# Fitting a nanobody to a bacterial UPF0235 protein

The surface this nanobody covered ran across two helical stretches and an adjoining loop, mixing hydrophobic side chains with charged ones and exposed backbone. It belonged to the UPF0235 protein DCG48_13125, from Alphaproteobacteria. Every structure and effect described here came from computer prediction rather than measurement.

Target sequence: MAGPFAPTAGGLSVRLRLTPGGRANRIEGVIPDADGGRVLKAQVTAAPEKGKANQALVKMLAKEWGIAKSGIEVVQGQTARNKTLLIRGDGAALAEAMTNWCKTKGWSFND

Starting nanobody: DVQLVESGGGLVQPGGSLRLSCAASESISSINMMAWYRQGPGEQRELVAVIMNGIPLNYADSVKGRFTISRDNAKNMVYLLMSNLRPEDTAVYYCNRISGEPWGQGTQVTVSS

Residues are numbered sequentially along each chain, without an antibody numbering scheme. Each round modified the best design so far, called the baseline, and was judged against it.

## CDR2 and the helix face

Round 1 changed leucine 57 to asparagine in the binder's CDR2 loop. The leucine had rested against the target's Ala97, Asn100 and Trp101, with a backbone hydrogen bond to Asn100. Once asparagine was introduced, the nanobody became a weaker binder in the prediction. It had no reliable pose, so one can only infer that a polar amide was a poor stand-in for a hydrophobic side chain.

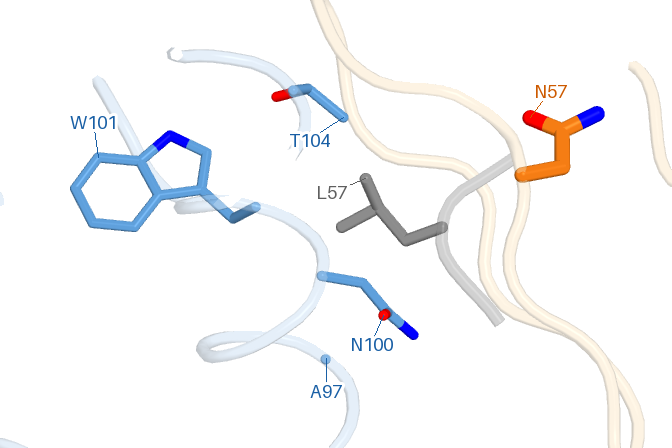
Leucine 57 (gray) to asparagine (orange), with the variant laid onto the earlier pose beside target Ala97, Asn100, Trp101 and Thr104 (blue). Here and below, any dashes link polar atoms that lie close in one sampled model; the description keeps to bonds found in a majority of the models.

Round 2 combined serine 30 to glycine in CDR1 with asparagine 58 to tyrosine in CDR2. The serine had made no lasting contact, while the asparagine had hydrogen-bonded to target Glu96 and Asn100. The pair was a predicted improvement and became the baseline. Gly30 stayed unengaged, but Tyr58 lay against target Ala93, Glu96 and Ala97, where the small alanines plausibly left room for a broad ring. The binder's Lys64 also gained a salt bridge to target Glu96, and its Arg97 met target Ala68. This round alone could not divide the credit.

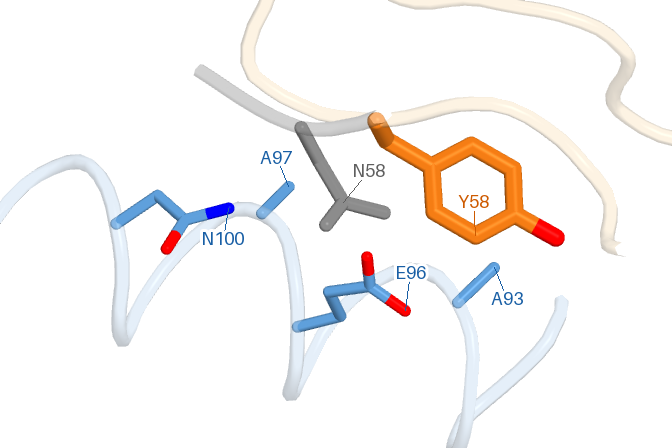
Asparagine 58 to tyrosine, with target Ala93, Glu96, Ala97 and Asn100.

## CDR1 and position 58

Round 3 took the binder's glycine 30, which had no steady partner, to asparagine. The calculation suggested essentially unchanged binding, so glycine stayed. The new side chain only grazed target Lys63, probably too lightly to matter.

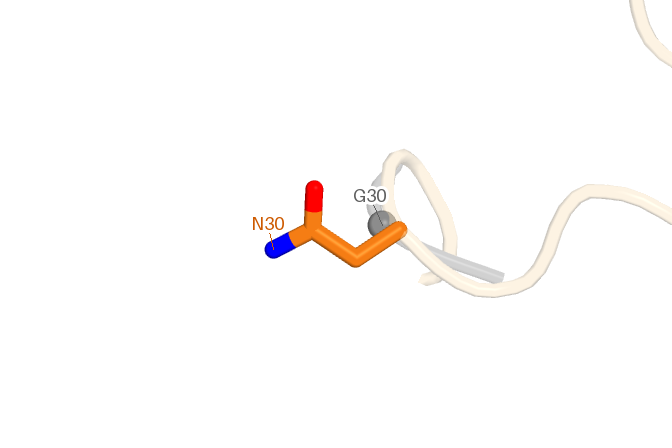
Glycine 30 to asparagine, with no target residue near enough to draw.

Round 4 returned the same unengaged glycine 30 to serine. Predicted binding was about the same, and the baseline stood. Serine brushed target Lys63, and binder Arg97 picked up a contact with target Gly66. Because this variant differed from the start only by Tyr58, it pointed to the tyrosine as the source of the gain in round 2.

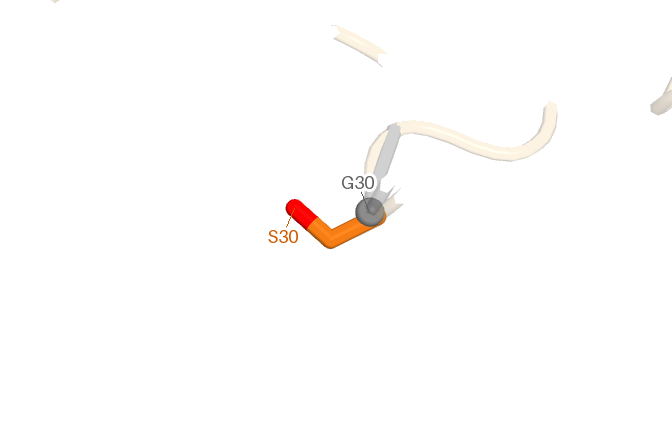
Glycine 30 to serine, with no target residue within drawing range.

Round 5 changed methionine 33 to isoleucine in CDR1. The methionine had nestled against target Trp65 and Met98 and shared a backbone hydrogen bond with Trp65. With isoleucine in place, modelled binding weakened. Ile33 merely skimmed target Trp65, Gly66 and Ile67. The binder's Asn32 lost its hydrogen bonds to the backbone of target Lys63 and Glu64, and its Lys64 lost the salt bridge. A shorter side chain that branches near the backbone may have lacked methionine's reach and unsettled the loop.

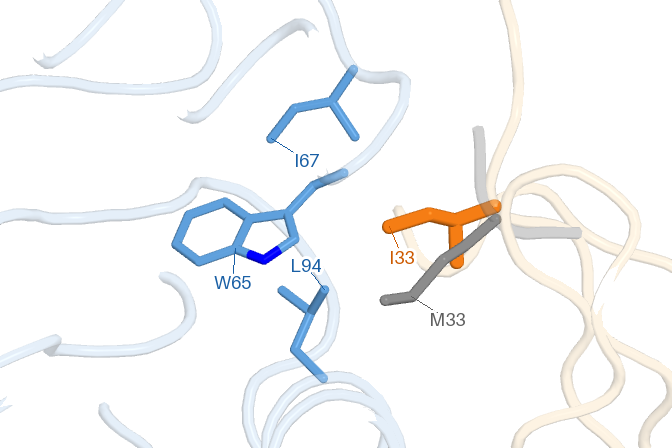
Methionine 33 to isoleucine, with the old binder laid onto the new pose near target Trp65, Ile67 and Leu94.

Round 6 switched the binder's tyrosine 58 to aspartate, at the spot covering target Ala93, Glu96 and Ala97. This was likely a large setback, and the prediction could not place the binder with confidence. Losing the ring and putting a negative charge near the target's glutamate were both plausible causes.

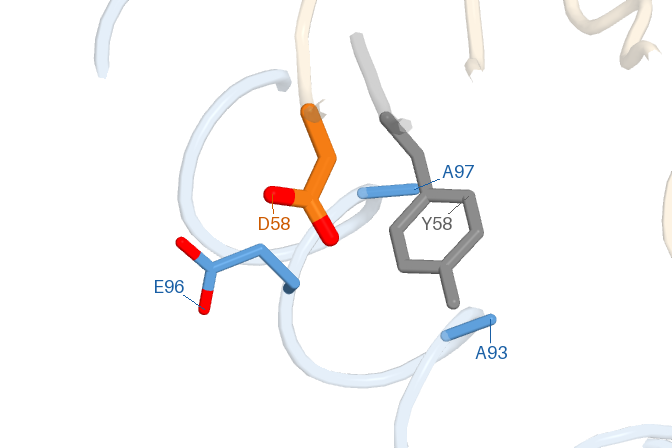
Tyrosine 58 to aspartate, with target Ala93, Glu96 and Ala97.

Round 7 changed the binder's glycine 30, still without a partner, to tyrosine. The model suggested much the same binding, and glycine was kept. Even this large ring found no steady contact, consistent with a position outside the interface.

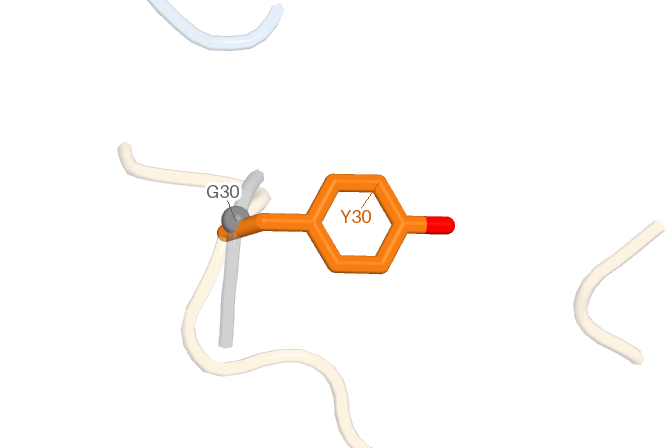
Glycine 30 to tyrosine, with no target residue close enough to show.

Round 8 took the binder's tyrosine 58 to glycine, removing the side chain that lay over target Ala93, Glu96 and Ala97. Computed binding suffered badly, and no dependable pose emerged. Glycine is uncharged, so repulsion could not explain both this result and the aspartate one. The missing aromatic surface was the likelier common cause.

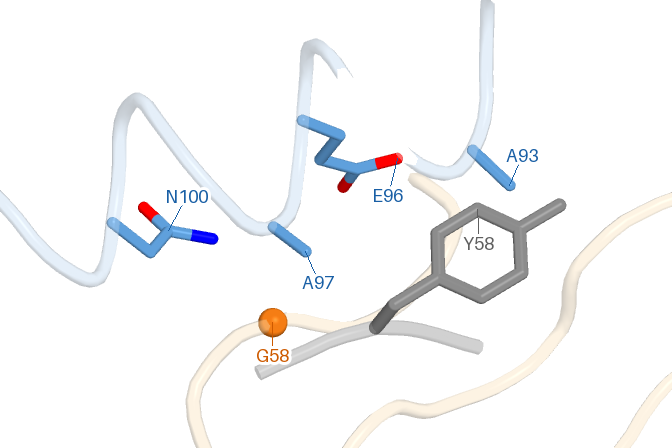
Tyrosine 58 to glycine, with target Ala93, Glu96, Ala97 and Asn100.

Round 9 paired leucine 57 to phenylalanine with tyrosine 58 to proline. Together, the old binder residues had covered target Ala93, Glu96, Ala97, Asn100 and Trp101. With both substitutions, the nanobody was predicted to bind far more weakly, and its placement became uncertain. Proline removed the ring and restricted the backbone, while phenylalanine may have crowded the helix, but their effects could not be separated.

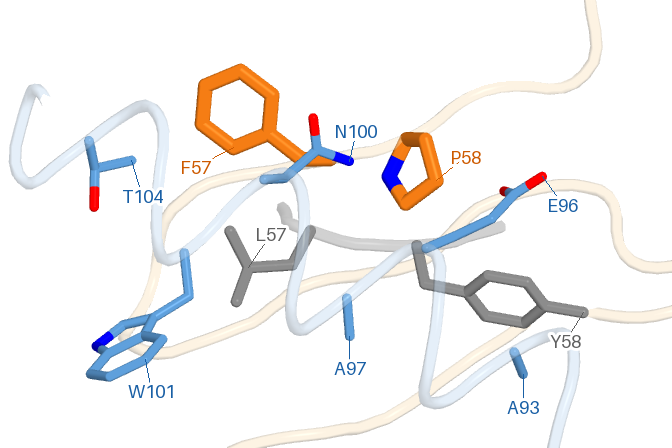
Leucine 57 to phenylalanine and tyrosine 58 to proline, with target Ala93, Glu96, Ala97, Asn100, Trp101 and Thr104.

## CDR3, CDR1 and the target's loop region

Round 10 changed serine 99 to proline in CDR3. The serine had hydrogen-bonded to the backbone of Arg88, on a target strand. Proline was likely an improvement and was carried forward. Its ring settled against target Gly71 and Arg88. Meanwhile, binder Met33 traded target Met98 for Ile67, and binder Met52 reached target Trp65. Close packing and a stiffer CDR3 may have outweighed the lost hydrogen bond.

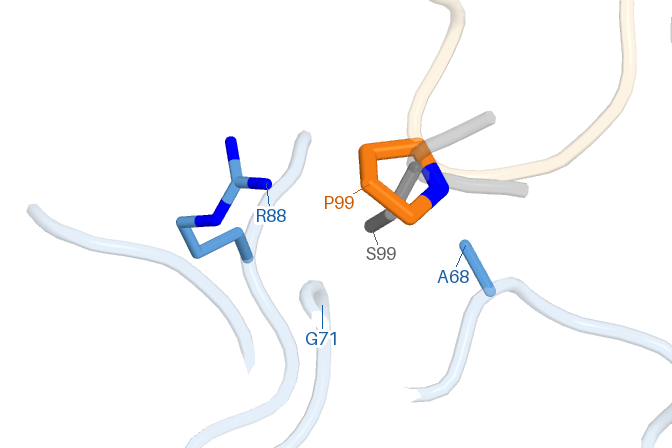
Serine 99 to proline, with target Ala68, Gly71 and Arg88.

Round 11 took the binder's methionine 33, now touching target Trp65 and Ile67, to histidine. The prediction suggested much poorer binding. Histidine nevertheless pressed against target Gly66 and Ile67 and hydrogen-bonded to their backbone. Elsewhere, binder Asn32 lost its bond to target Lys63, and binder Met52 exchanged target Trp101 for Met98. As with isoleucine, firm contact with target Trp65 disappeared, and the new polar bonds apparently could not compensate for the disturbed fit.

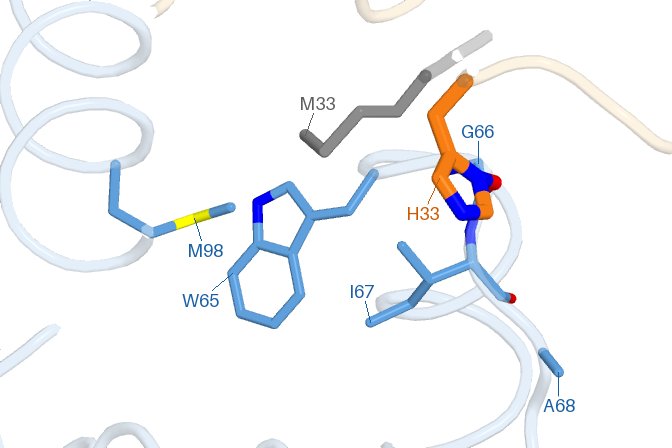
Methionine 33 to histidine, with target Trp65, Gly66, Ile67, Ala68 and Met98.

Round 12 changed asparagine 32 to isoleucine in CDR1. The asparagine had hydrogen-bonded to the backbone of target Lys63 and Glu64 and leaned on Gly66. Predicted binding suffered. Isoleucine made only glancing contacts from target Lys63 through Gly66. Backbone carbonyls at the end of a helix often lack partners, and a hydrocarbon side chain cannot donate a hydrogen bond, which probably explained the decline.

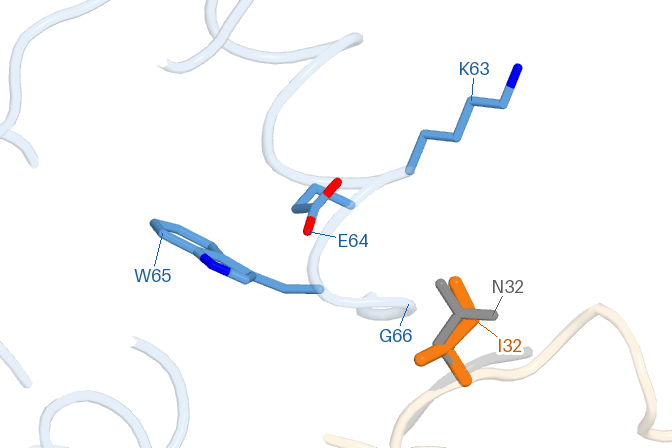
Asparagine 32 to isoleucine, with target Lys63, Glu64, Trp65 and Gly66.

## Around the target's Trp101

Round 13 changed methionine 52 to phenylalanine in CDR2, where the methionine had touched target Trp65 and Trp101. Once phenylalanine was introduced, the modelled nanobody became a much tighter binder and the new baseline. The ring sat against target Glu64 and Trp101, while binder Met33 recovered its backbone bond to target Trp65 and its contact with target Met98. A rigid aromatic group may have filled the space beside the tryptophan better and helped seat CDR1.

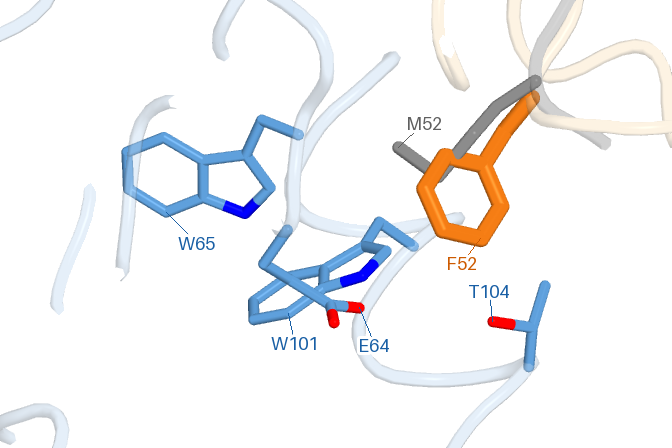
Methionine 52 to phenylalanine, with target Glu64, Trp65, Trp101 and Thr104.

Round 14 took the binder's leucine 57 to methionine. Leucine still contacted target Ala97, Asn100 and Trp101, with its backbone bonded to Asn100. The substitution was a large predicted setback, although methionine kept all those interactions. The losses lay elsewhere, as binder Met33, Ile55 and Pro99 stopped packing against target Trp65, Thr104 and Arg88, respectively. The longer side chain may have nudged the whole binder out of position.

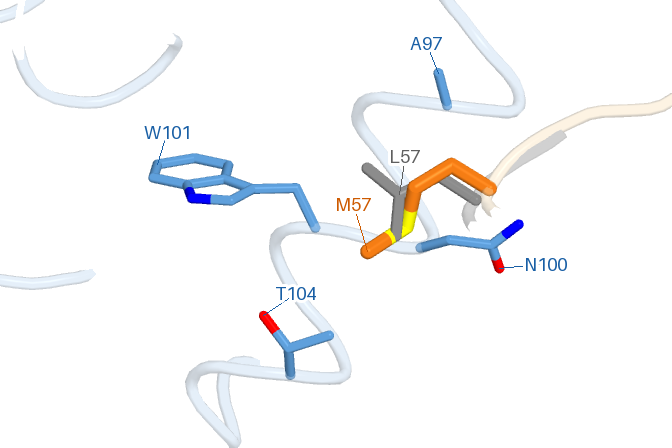
Leucine 57 to methionine, with target Ala97, Asn100, Trp101 and Thr104.

Round 15 changed leucine 57 to tyrosine, against the same target residues. The calculation suggested far poorer binding and gave no trustworthy pose. The ring was perhaps too bulky. Taken with asparagine and methionine, it implied that this site depended on leucine's shape as well as its hydrophobicity.

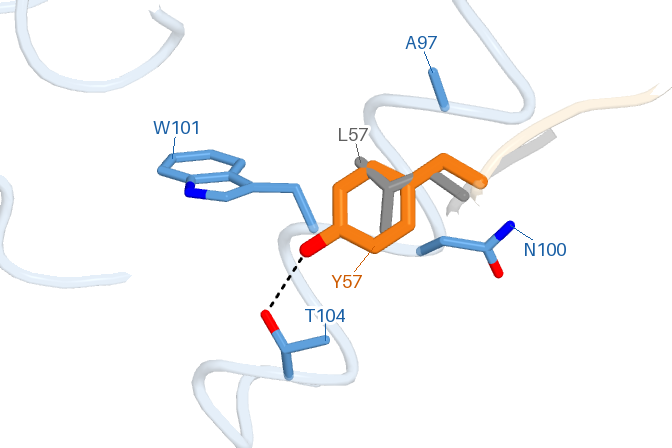
Leucine 57 to tyrosine, with target Ala97, Asn100, Trp101 and Thr104.

## Along the target's Gly66 to Ala68

Round 16 changed isoleucine 98 to valine in CDR3. The isoleucine had fitted against target Ile67 and Leu94 and shared a backbone hydrogen bond with Ala68. Binding was expected to suffer. Valine retained only the Ile67 contact, and binder Met33 lost touch with target Met98. Being one carbon smaller, valine probably could not span both hydrophobic partners.

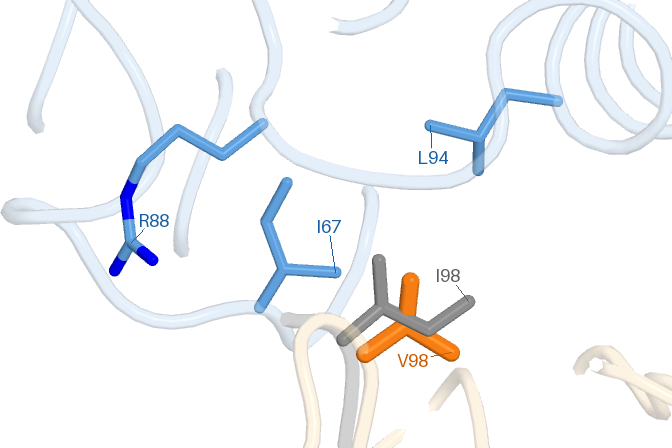
Isoleucine 98 to valine, with target Ile67, Arg88 and Leu94.

Round 17 combined asparagine 32 to lysine with arginine 97 to proline. Both binder residues had hydrogen-bonded to target backbone, the asparagine at Lys63 and Glu64 and the arginine at Gly66. With the pair in place, predicted binding became far weaker, and the baseline stood. Lys32 simply rested on target Gly66, and Pro97 made no lasting contact. The missing hydrogen bonds were a likely cause, though neither substitution was tested alone.

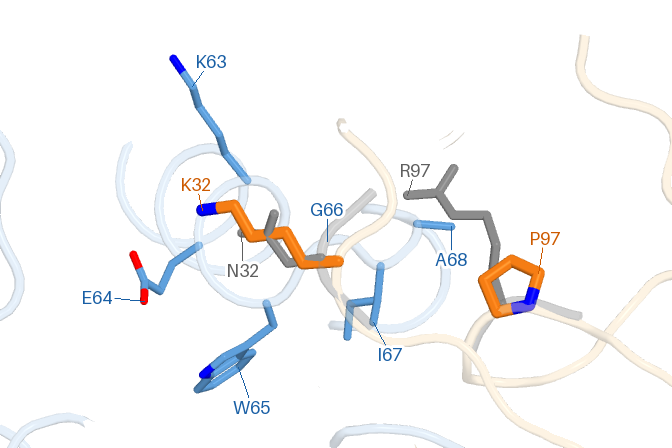
Asparagine 32 to lysine and arginine 97 to proline, with target Lys63 through Ala68.

## The whole interface

The best design was the baseline from round 13, carrying Gly30, Phe52, Tyr58 and Pro99. It was predicted to bind far better than the starting nanobody, with a confidently modelled interface.

Final nanobody: DVQLVESGGGLVQPGGSLRLSCAASESISGINMMAWYRQGPGEQRELVAVIFNGIPLYYADSVKGRFTISRDNAKNMVYLLMSNLRPEDTAVYYCNRIPGEPWGQGTQVTVSS

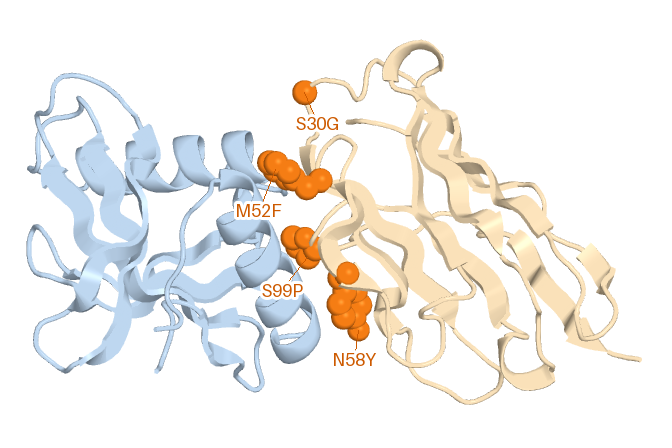
The final complex, with the target pale blue, the binder pale orange and side chains that differ from the start as orange spheres.

Against this target, the predictions favored a closely fitted hydrophobic CDR2: phenylalanine at 52 beside target Trp101, leucine at 57 against the same helix, and tyrosine at 58 over its alanines. They disfavored polar, longer or aromatic replacements at 57, and a small or acidic residue at 58.

Around the target's loop, they favored a hydrogen-bonding asparagine at binder position 32, a flexible methionine at 33, the full reach of isoleucine at 98 and a proline ring at 99. They argued against isoleucine at 32 or 33, histidine at 33, valine at 98, and lysine at 32 combined with proline at 97. Position 30 tolerated everything tried. Salt bridges from binder Lys64 to target Glu96 and from binder Glu101 to target Arg88 were present but never tested directly. Overall, the predictions favored side chains that filled their own site while preserving the binder's other packing and its hydrogen bonds to the target's backbone.